Student: A leucine in a loop of the target, with several binder side chains gathered around it, marks this site. The target is a DUF86 domain-containing protein from Cyanophyceae, and the binder is a nanobody.

The target sequence is: MPSRDWRLRLQDILESISEIEQRTKAMTFEEFAKNQTNIKAVLYDFIIIGEATRNVPKEIQSRYPLIPWRLMAGMRNVATHEYFQVNLSRAC

The starting nanobody is: EVQLVESGGGLVQPGRSLTLSCAASGFTSSIAIMGWYRQAPGKQRELVAAIYKSTAFYADSVKGRFTISRDNAKNSIYLQMNSLRPEDTALYYCAALSLKYERNYWGQGTQVTVSS

Predicted complex (target, then binder):
């Protein structure tokens, strides 16, 4: 895959992370958890980020060492775990 | 091009704090990510912290003790290092990434030594 295409993908991933932080930074966990739309949007974004990152070749990853590849690749697992914890809290 | 200058390193006792600074100059408008790497003697260089816009990322070994921040008006980033341990001893490099130009920029490094 040409390196220009991966540059655009990386920008999209970083913008998605920034949007998640902006959305969640302005509210407490309690405020965030009241709105199912917020929860689903964040979980969806984490899944997209994790899948996109796993598809980035290691050769590309080595060119951009400041990008936290391992954290981004694990976001799908974090999203699944957080969704389970939120649902348990509501049931209790 | 882009120049990165680190400062703030030194010798400190365990449990103390230091603040590292990194000033960027030159054509800085294309820089997307800035951050800190460190390299201890005989070890590979490792990412310590990075910042994209206001979003910070940390290595597990420093999370909760170190804080990265960015001052866009000064084109600078800072690393507040609290509760320093001997294993934090390393040469700390400021780094920047321009995604637009696909360029990595590195500073010369500033030494942090944590010893009693």
């Amino acid at each position: 895959m040409p390196s220009r295409d991966w540059r655009l993908r990386l920008q999209d991933i970083l913008e998605s992370i920034s949007e998640i932080e902006q959305r969640t930074k302005a509210m407490t966990f309690e405020e965030f958890a009241k709105n199912q739309t917020n929860i689903k949007a964040v979980l969806y974004d984490f899944i997209i980020i994790g899948e996109a990152t796993r598809n980035v070749p290691k050769e590309i990853q080595s060119r951009y060492p400041l990008i936290p590849w391992r954290l981004m690749a694990g976001m799908r697992n974090v999203a699944t775990h957080e969704y389970f914890q939120v649902n348990l809290s509501r049931a209790c | 091009e882009v120049q990165l200058v680190e400062s703030g390193g030194g010798l400190v006792q365990p449990g103390r704090s230091l603040t590292l600074s990194c000033a960027a100059s030159g054509f800085t408008s294309s820089i997307a990510i800035m951050g800190w790497y460190r390299q201890a003697p005989g070890k590979q260089r490792e990412l310590v912290a990075a910042i994209y816009k206001s979003t910070a990322f940390y290595a597990d070994s420093v999370k909760g003790r170190f804080t990265i921040s960015r001052d866009n008006a000064k084109n600078s980033i800072y690393l507040q290092m609290n509760s320093l341990r001997p294993e934090d001893t390393a040469l700390y490099y400021c780094a920047a990434l321009s995604l637009k130009y696909e360029r990595n920029y590195w500073g010369q490094g500033t030494q942090v030594t944590v010893s009693s």

Tutor: That leucine is L66, and its loop lies beside a helix carrying L14, I17 and E21. Numbering runs sequentially along each chain, with no antibody scheme. All structures and binding effects here are computed, not observed. Each candidate is compared with the parent, the best design so far.

Student: In CDR3, binder N104 hydrogen-bonds to the backbone of target R63 and rests against P65. True or false: N to P at position 104 weakens predicted binding.

Tutor: True, it is predicted to weaken. No reliable pose emerges, but proline cannot donate that hydrogen bond and may also distort the binder's backbone.

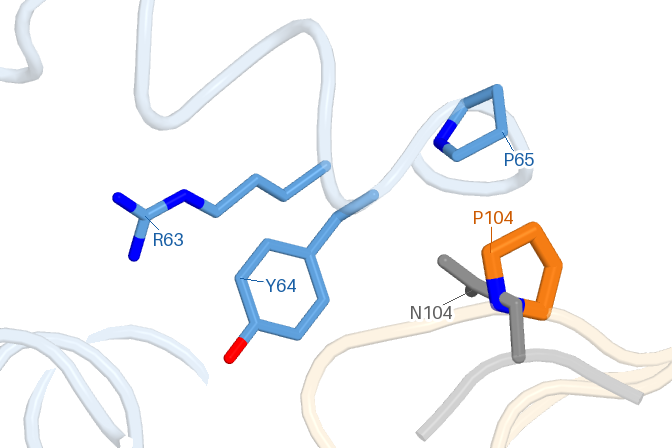
N to P at position 104, with the old side chain gray, the new one orange, and target R63, Y64 and P65 blue. Throughout, dashed lines are the polar contacts of just the one model drawn; a bond that most other predictions lack is treated as absent in the text.

Student: Binder A95 sits against target L66. Does A to Y at position 95 make the modelled association less stable?

Tutor: Yes, it is expected to be less stable. The pose is uncertain, though a ring may simply not fit where a methyl group already reaches L66.

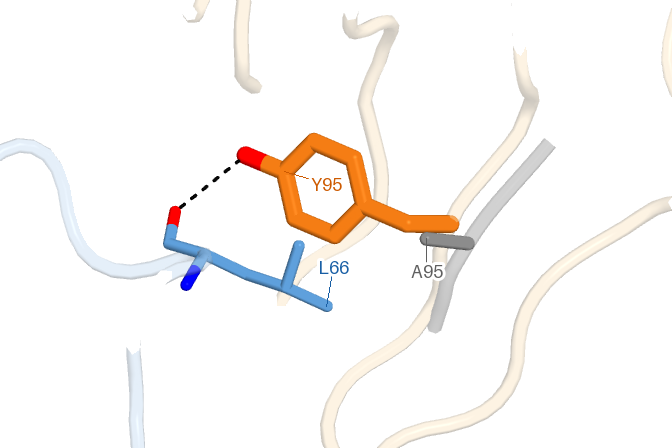
A to Y at position 95, beside target L66.

Student: In CDR2, binder T55 touches target E21 and hydrogen-bonds to it through both backbone and side chain. Could T to R at position 55 weaken the predicted interaction?

Tutor: Yes, the prediction is weaker, with no dependable pose. Arginine might seem a natural partner for glutamate, but a long, charged side chain may suit the nearby target I17 poorly.

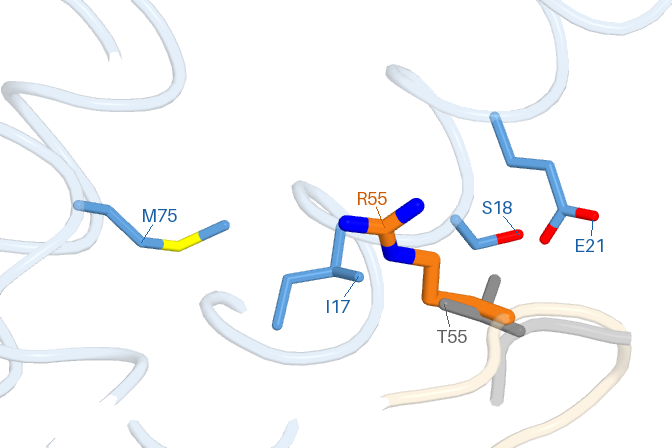
T to R at position 55, with target I17, S18, E21 and M75.

Student: Binder S54 also hydrogen-bonds to target E21. Does S to I at position 54 improve computed binding?

Tutor: No, it is predicted to be roughly neutral, so serine stays. Isoleucine's placement is unclear, but the result suggests the hydroxyl is dispensable.

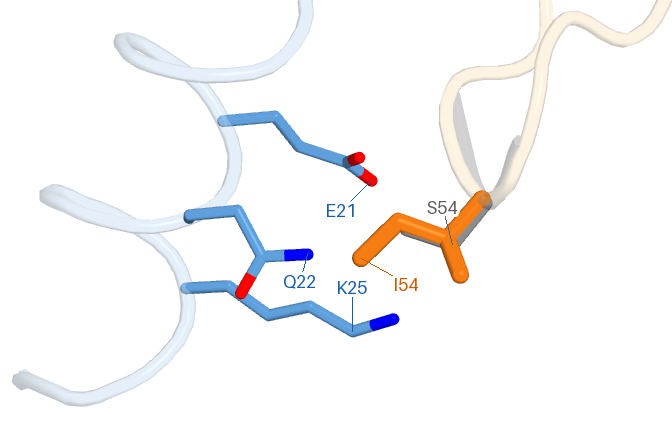
S to I at position 54, laid onto the parent's pose, with target E21, Q22 and K25.

Student: The backbone of binder K100 hydrogen-bonds to target R7. Is K to Y at position 100 worth synthesizing for tighter binding?

Tutor: Probably not; predicted binding looks unchanged, and lysine stays. Tyrosine keeps the same backbone bond, which presumably depends little on the side chain.

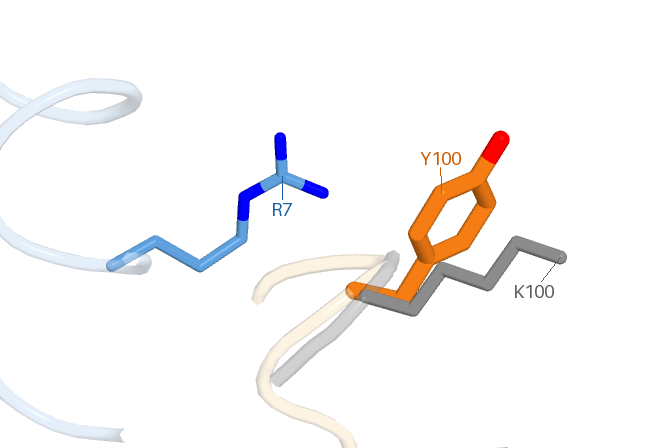
K to Y at position 100, beside target R7.

Student: Binder G35, in CDR1, only grazes target L66. Judge G to L at position 35: does modelled binding drop?

Tutor: Yes, it is predicted to drop. The candidate has no trustworthy pose, but glycine may leave room for L66 that leucine takes away.

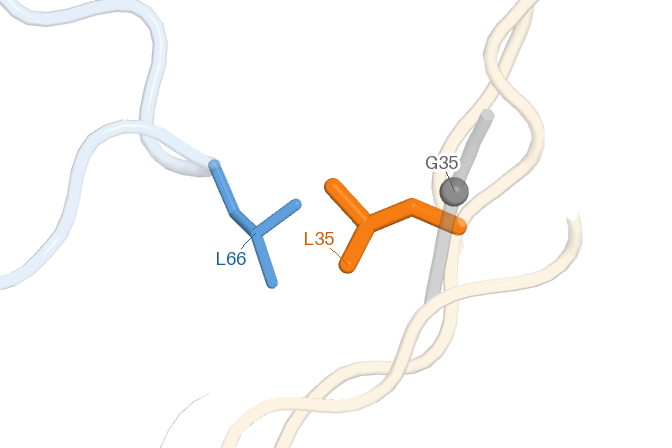
G to L at position 35, beside target L66.

Student: Binder A96 also has just a glancing contact with target L66. True or false: A to I at position 96 weakens predicted binding.

Tutor: True, it computes as weaker. The geometry is unresolved; a branched side chain could disturb the base of CDR3.

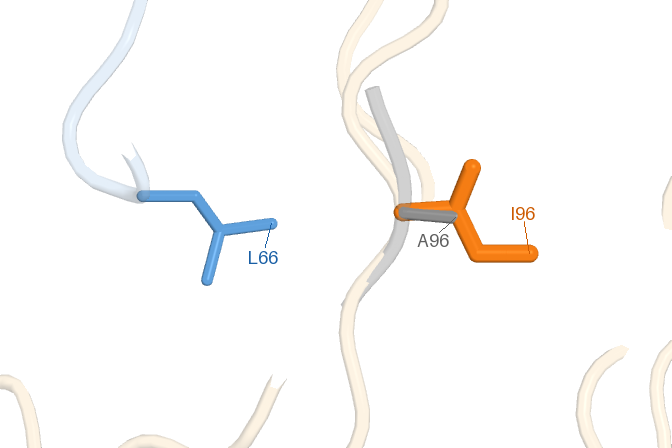
A to I at position 96, beside target L66.

Student: Binder A50, in CDR2, scarcely reaches target L66. Does A to D at position 50 make the modelled complex less stable?

Tutor: Yes, expected stability falls, and no convincing pose appears. A charge beside this greasy loop would probably lose water without gaining a partner.

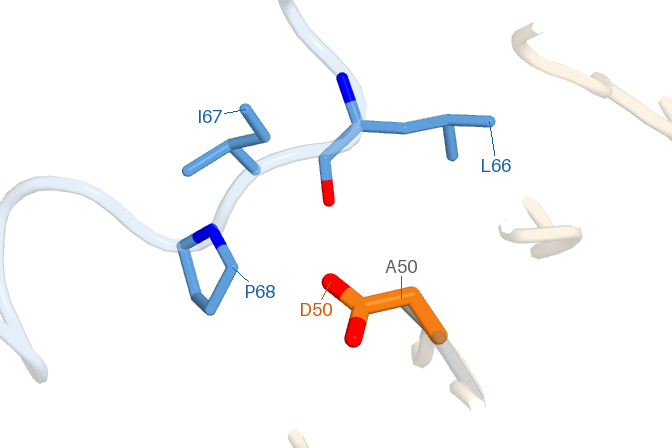
A to D at position 50, laid onto the parent's pose, with target L66, I67 and P68.

Student: Binder L97, in CDR3, lies against target Y64 and I67. Could L to V at position 97 weaken the predicted interaction?

Tutor: Unlikely; it is predicted to strengthen it, and this candidate becomes the parent. Valine meets Y64 and L66. Elsewhere, binder F57 gains target M72, binder L99 gains L10 and binder N104 gains Y64, while binder E102 loses its hydrogen bond to S3. The shorter side chain may let the surfaces settle together.

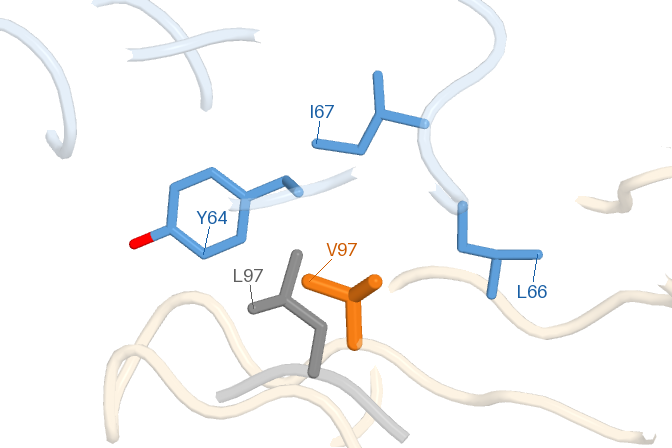
L to V at position 97, with target Y64, L66 and I67.

Student: Binder K53 forms a salt bridge with target E15. Does K to Y at position 53 improve computed binding?

Tutor: No, predicted binding is worse. Tyrosine removes the charge and adds a rigid ring that may fit badly, though without a credible pose the cause stays open.

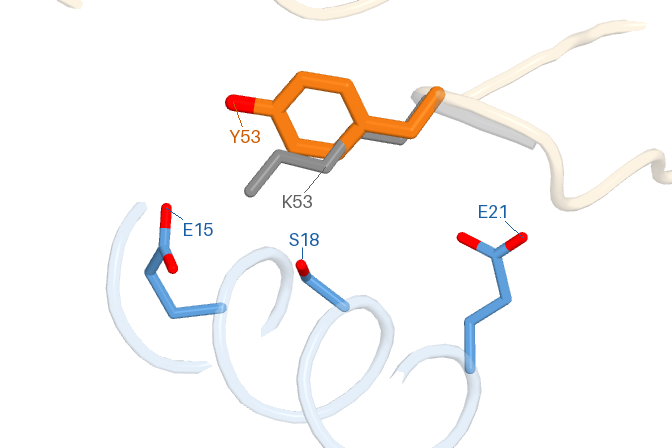
K to Y at position 53, laid onto the parent's pose, with target E15, S18 and E21.

Student: Binder N104 now touches target Y64 while bonding to the R63 backbone. Is N to S at position 104 worth making for tighter binding?

Tutor: No, it is predicted to bind far worse. The pose is uncertain, but serine, although polar, may be too short to reach that backbone.

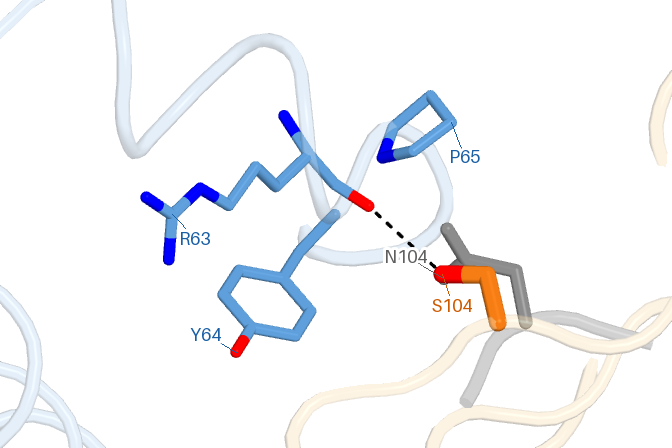
N to S at position 104, with target R63, Y64 and P65.

Student: Judge N to F at position 104, replacing those same contacts with target R63 and Y64: does modelled binding drop?

Tutor: Yes, it drops sharply in the prediction, again without a settled pose. Phenylalanine's side chain cannot supply the hydrogen bond, and bulk seems no substitute.

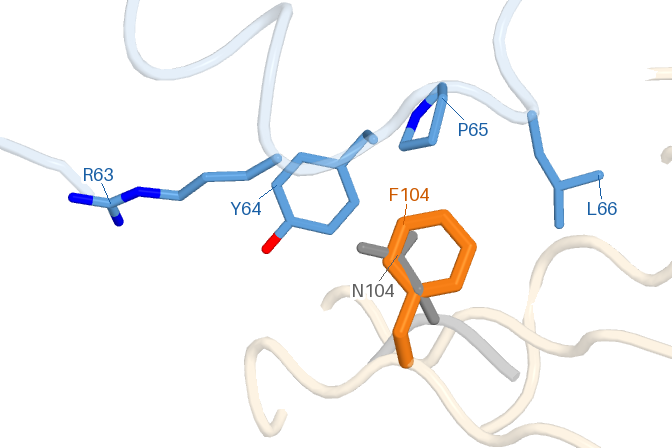
N to F at position 104, with target R63, Y64, P65 and L66.

Student: Binder V97 nestles against target Y64 and L66. True or false: V to K at position 97 weakens predicted binding.

Tutor: True, it is expected to be far weaker. Lysine cannot be placed reliably; a long, charged side chain probably suits this snug hydrophobic spot badly.

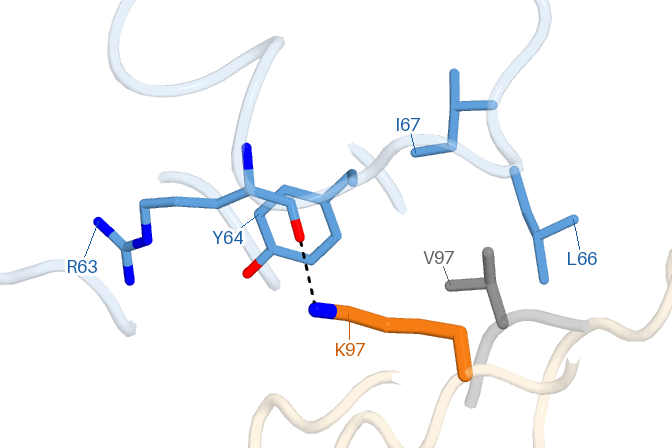
V to K at position 97, with target R63, Y64, L66 and I67.

Student: In the current parent, binder T55 leans on target I17. Does T to I at position 55 make the modelled association less stable?

Tutor: No, it is predicted to be more stable, and the mutation joins V97 in the parent. Isoleucine contacts I17 and E21, and swapping a hydroxyl for hydrocarbon plausibly suits I17. The neighbours adjust too: binder K53 meets E21, and the binder S54 backbone bonds to it. Binder Y52 and K53 lose their polar links to target E15, and Y52 leaves S18.

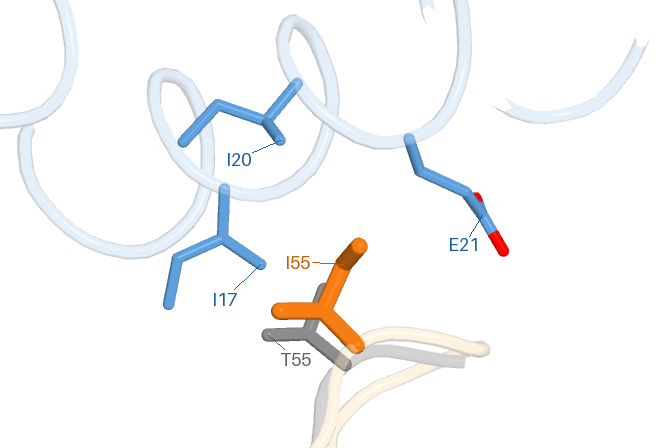
T to I at position 55, with target I17, I20 and E21.

Student: Binder I33, in CDR1, now touches target L66 and I67. Could I to F at position 33 weaken the predicted interaction?

Tutor: Unlikely; it is predicted to strengthen it greatly, so F33 is carried forward. The ring keeps both contacts and adds target L14 and P68, while binder A50 also gains P68. It probably fills a hydrophobic space between helix and loop.

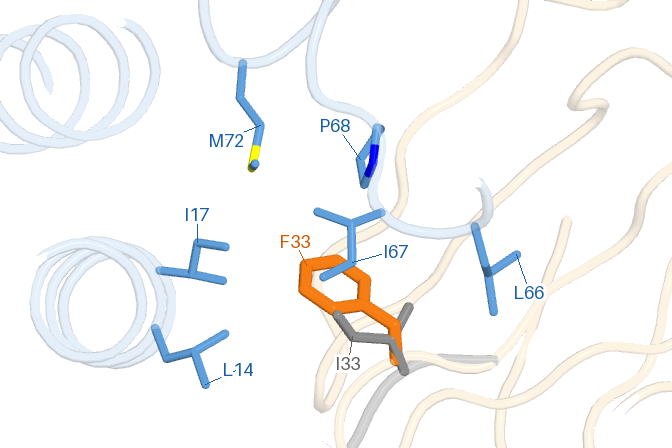
I to F at position 33, with target L14, I17, L66, I67, P68 and M72.

Student: Binder N104 still bonds to the target R63 backbone. Does N to L at position 104 improve computed binding?

Tutor: No, it makes predicted binding worse. Leucine rests on target P65 without the hydrogen bond, and binder F33 loses L66. Since leucine is close to asparagine in size, the amide itself seems to matter.

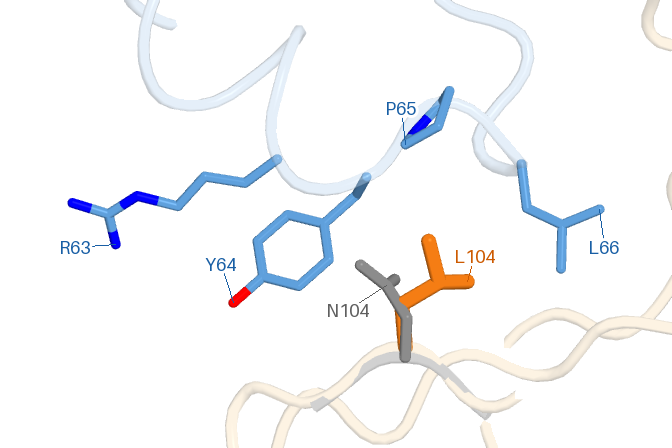
N to L at position 104, with target R63, Y64, P65 and L66.

Student: Binder K53 now hydrogen-bonds to target S18 and lies along S18 and E21. Is K to T at position 53 worth synthesizing for tighter binding?

Tutor: Probably not; modelled binding looks unchanged, so the parent stands. Threonine only brushes target I17, S18 and E21, while binder F57 gains M75. Lysine's contacts may be worth little here, or that gain may offset them.

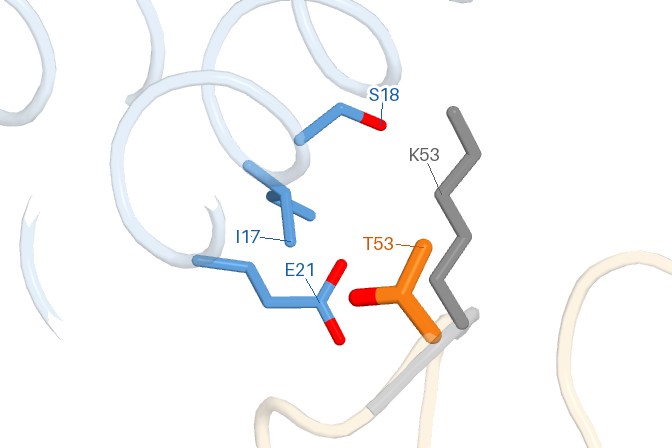
K to T at position 53, with target I17, S18 and E21.

Student: Judge K to R at position 53, starting from those same contacts with target S18 and E21: does predicted binding drop?

Tutor: No, it is expected to hold steady, and lysine stays. Arginine touches both residues and trades the S18 hydrogen bond for a salt bridge with E21, apparently an even exchange.

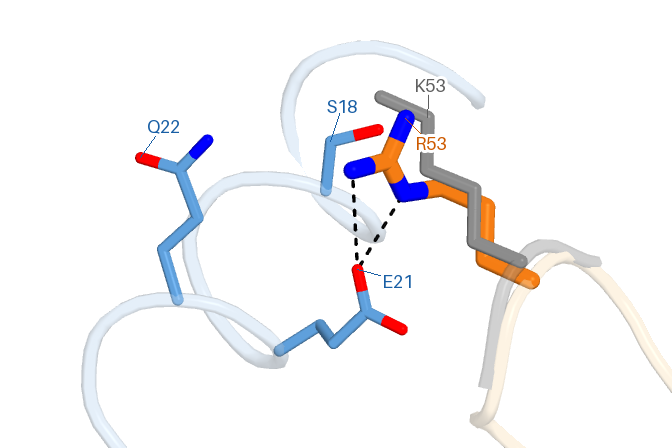
K to R at position 53, with target S18, E21 and Q22.

Student: Binder Y52 covers target L14 and I17. True or false: Y to N at position 52 weakens predicted binding.

Tutor: True, it computes as far weaker. Asparagine keeps only I17. Binder N104 gains target Y64, but binder F33 loses L66, K53 its bond to S18, and S54 its packing against E21. The ring probably both covers the helix and steadies its neighbours.

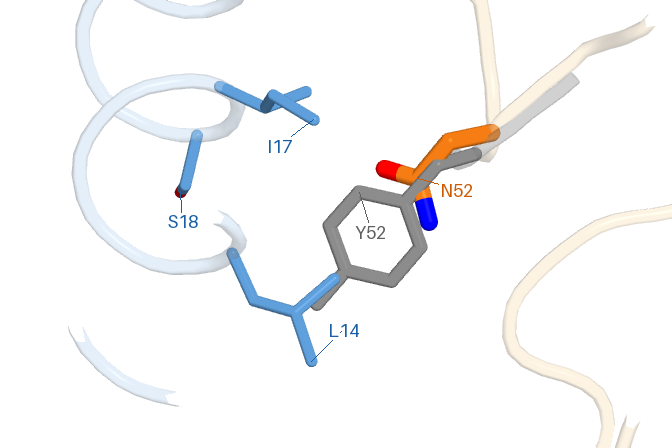
Y to N at position 52, with target L14, I17 and S18.

Student: Which design comes out best overall?

Tutor: The one combining L to V at position 97, T to I at position 55 and I to F at position 33. It is predicted to bind far better than the start, with moderate confidence in its modelled interface.

Its sequence is: EVQLVESGGGLVQPGRSLTLSCAASGFTSSIAFMGWYRQAPGKQRELVAAIYKSIAFYADSVKGRFTISRDNAKNSIYLQMNSLRPEDTALYYCAAVSLKYERNYWGQGTQVTVSS

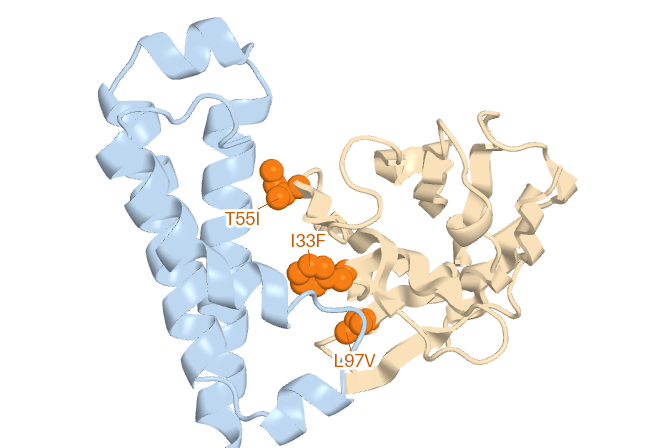
The whole final complex, with the target pale blue, the binder pale orange, and side chains that differ from the start as orange spheres.

Student: So what does this target want from a binder?

Tutor: The predictions favor a closely fitted hydrophobic face over target L14, I17 and the Y64 to P68 loop. On the binder, that means aromatic rings at 33 and 52, isoleucine at 55 and a compact valine at 97. Binder Y37 and F57 also contact the target, though no mutation tests them. The clearest polar preference is asparagine at 104, bonding to the target R63 backbone. Binder positions 54 and 100 each tolerate the one change tried, and 53 accepts threonine or arginine.

The predictions disfavor bulk at binder positions 35, 95 and 96 around target L66, tyrosine at 53, and charge near the hydrophobic contacts, as with aspartate at 50, arginine at 55 or lysine at 97.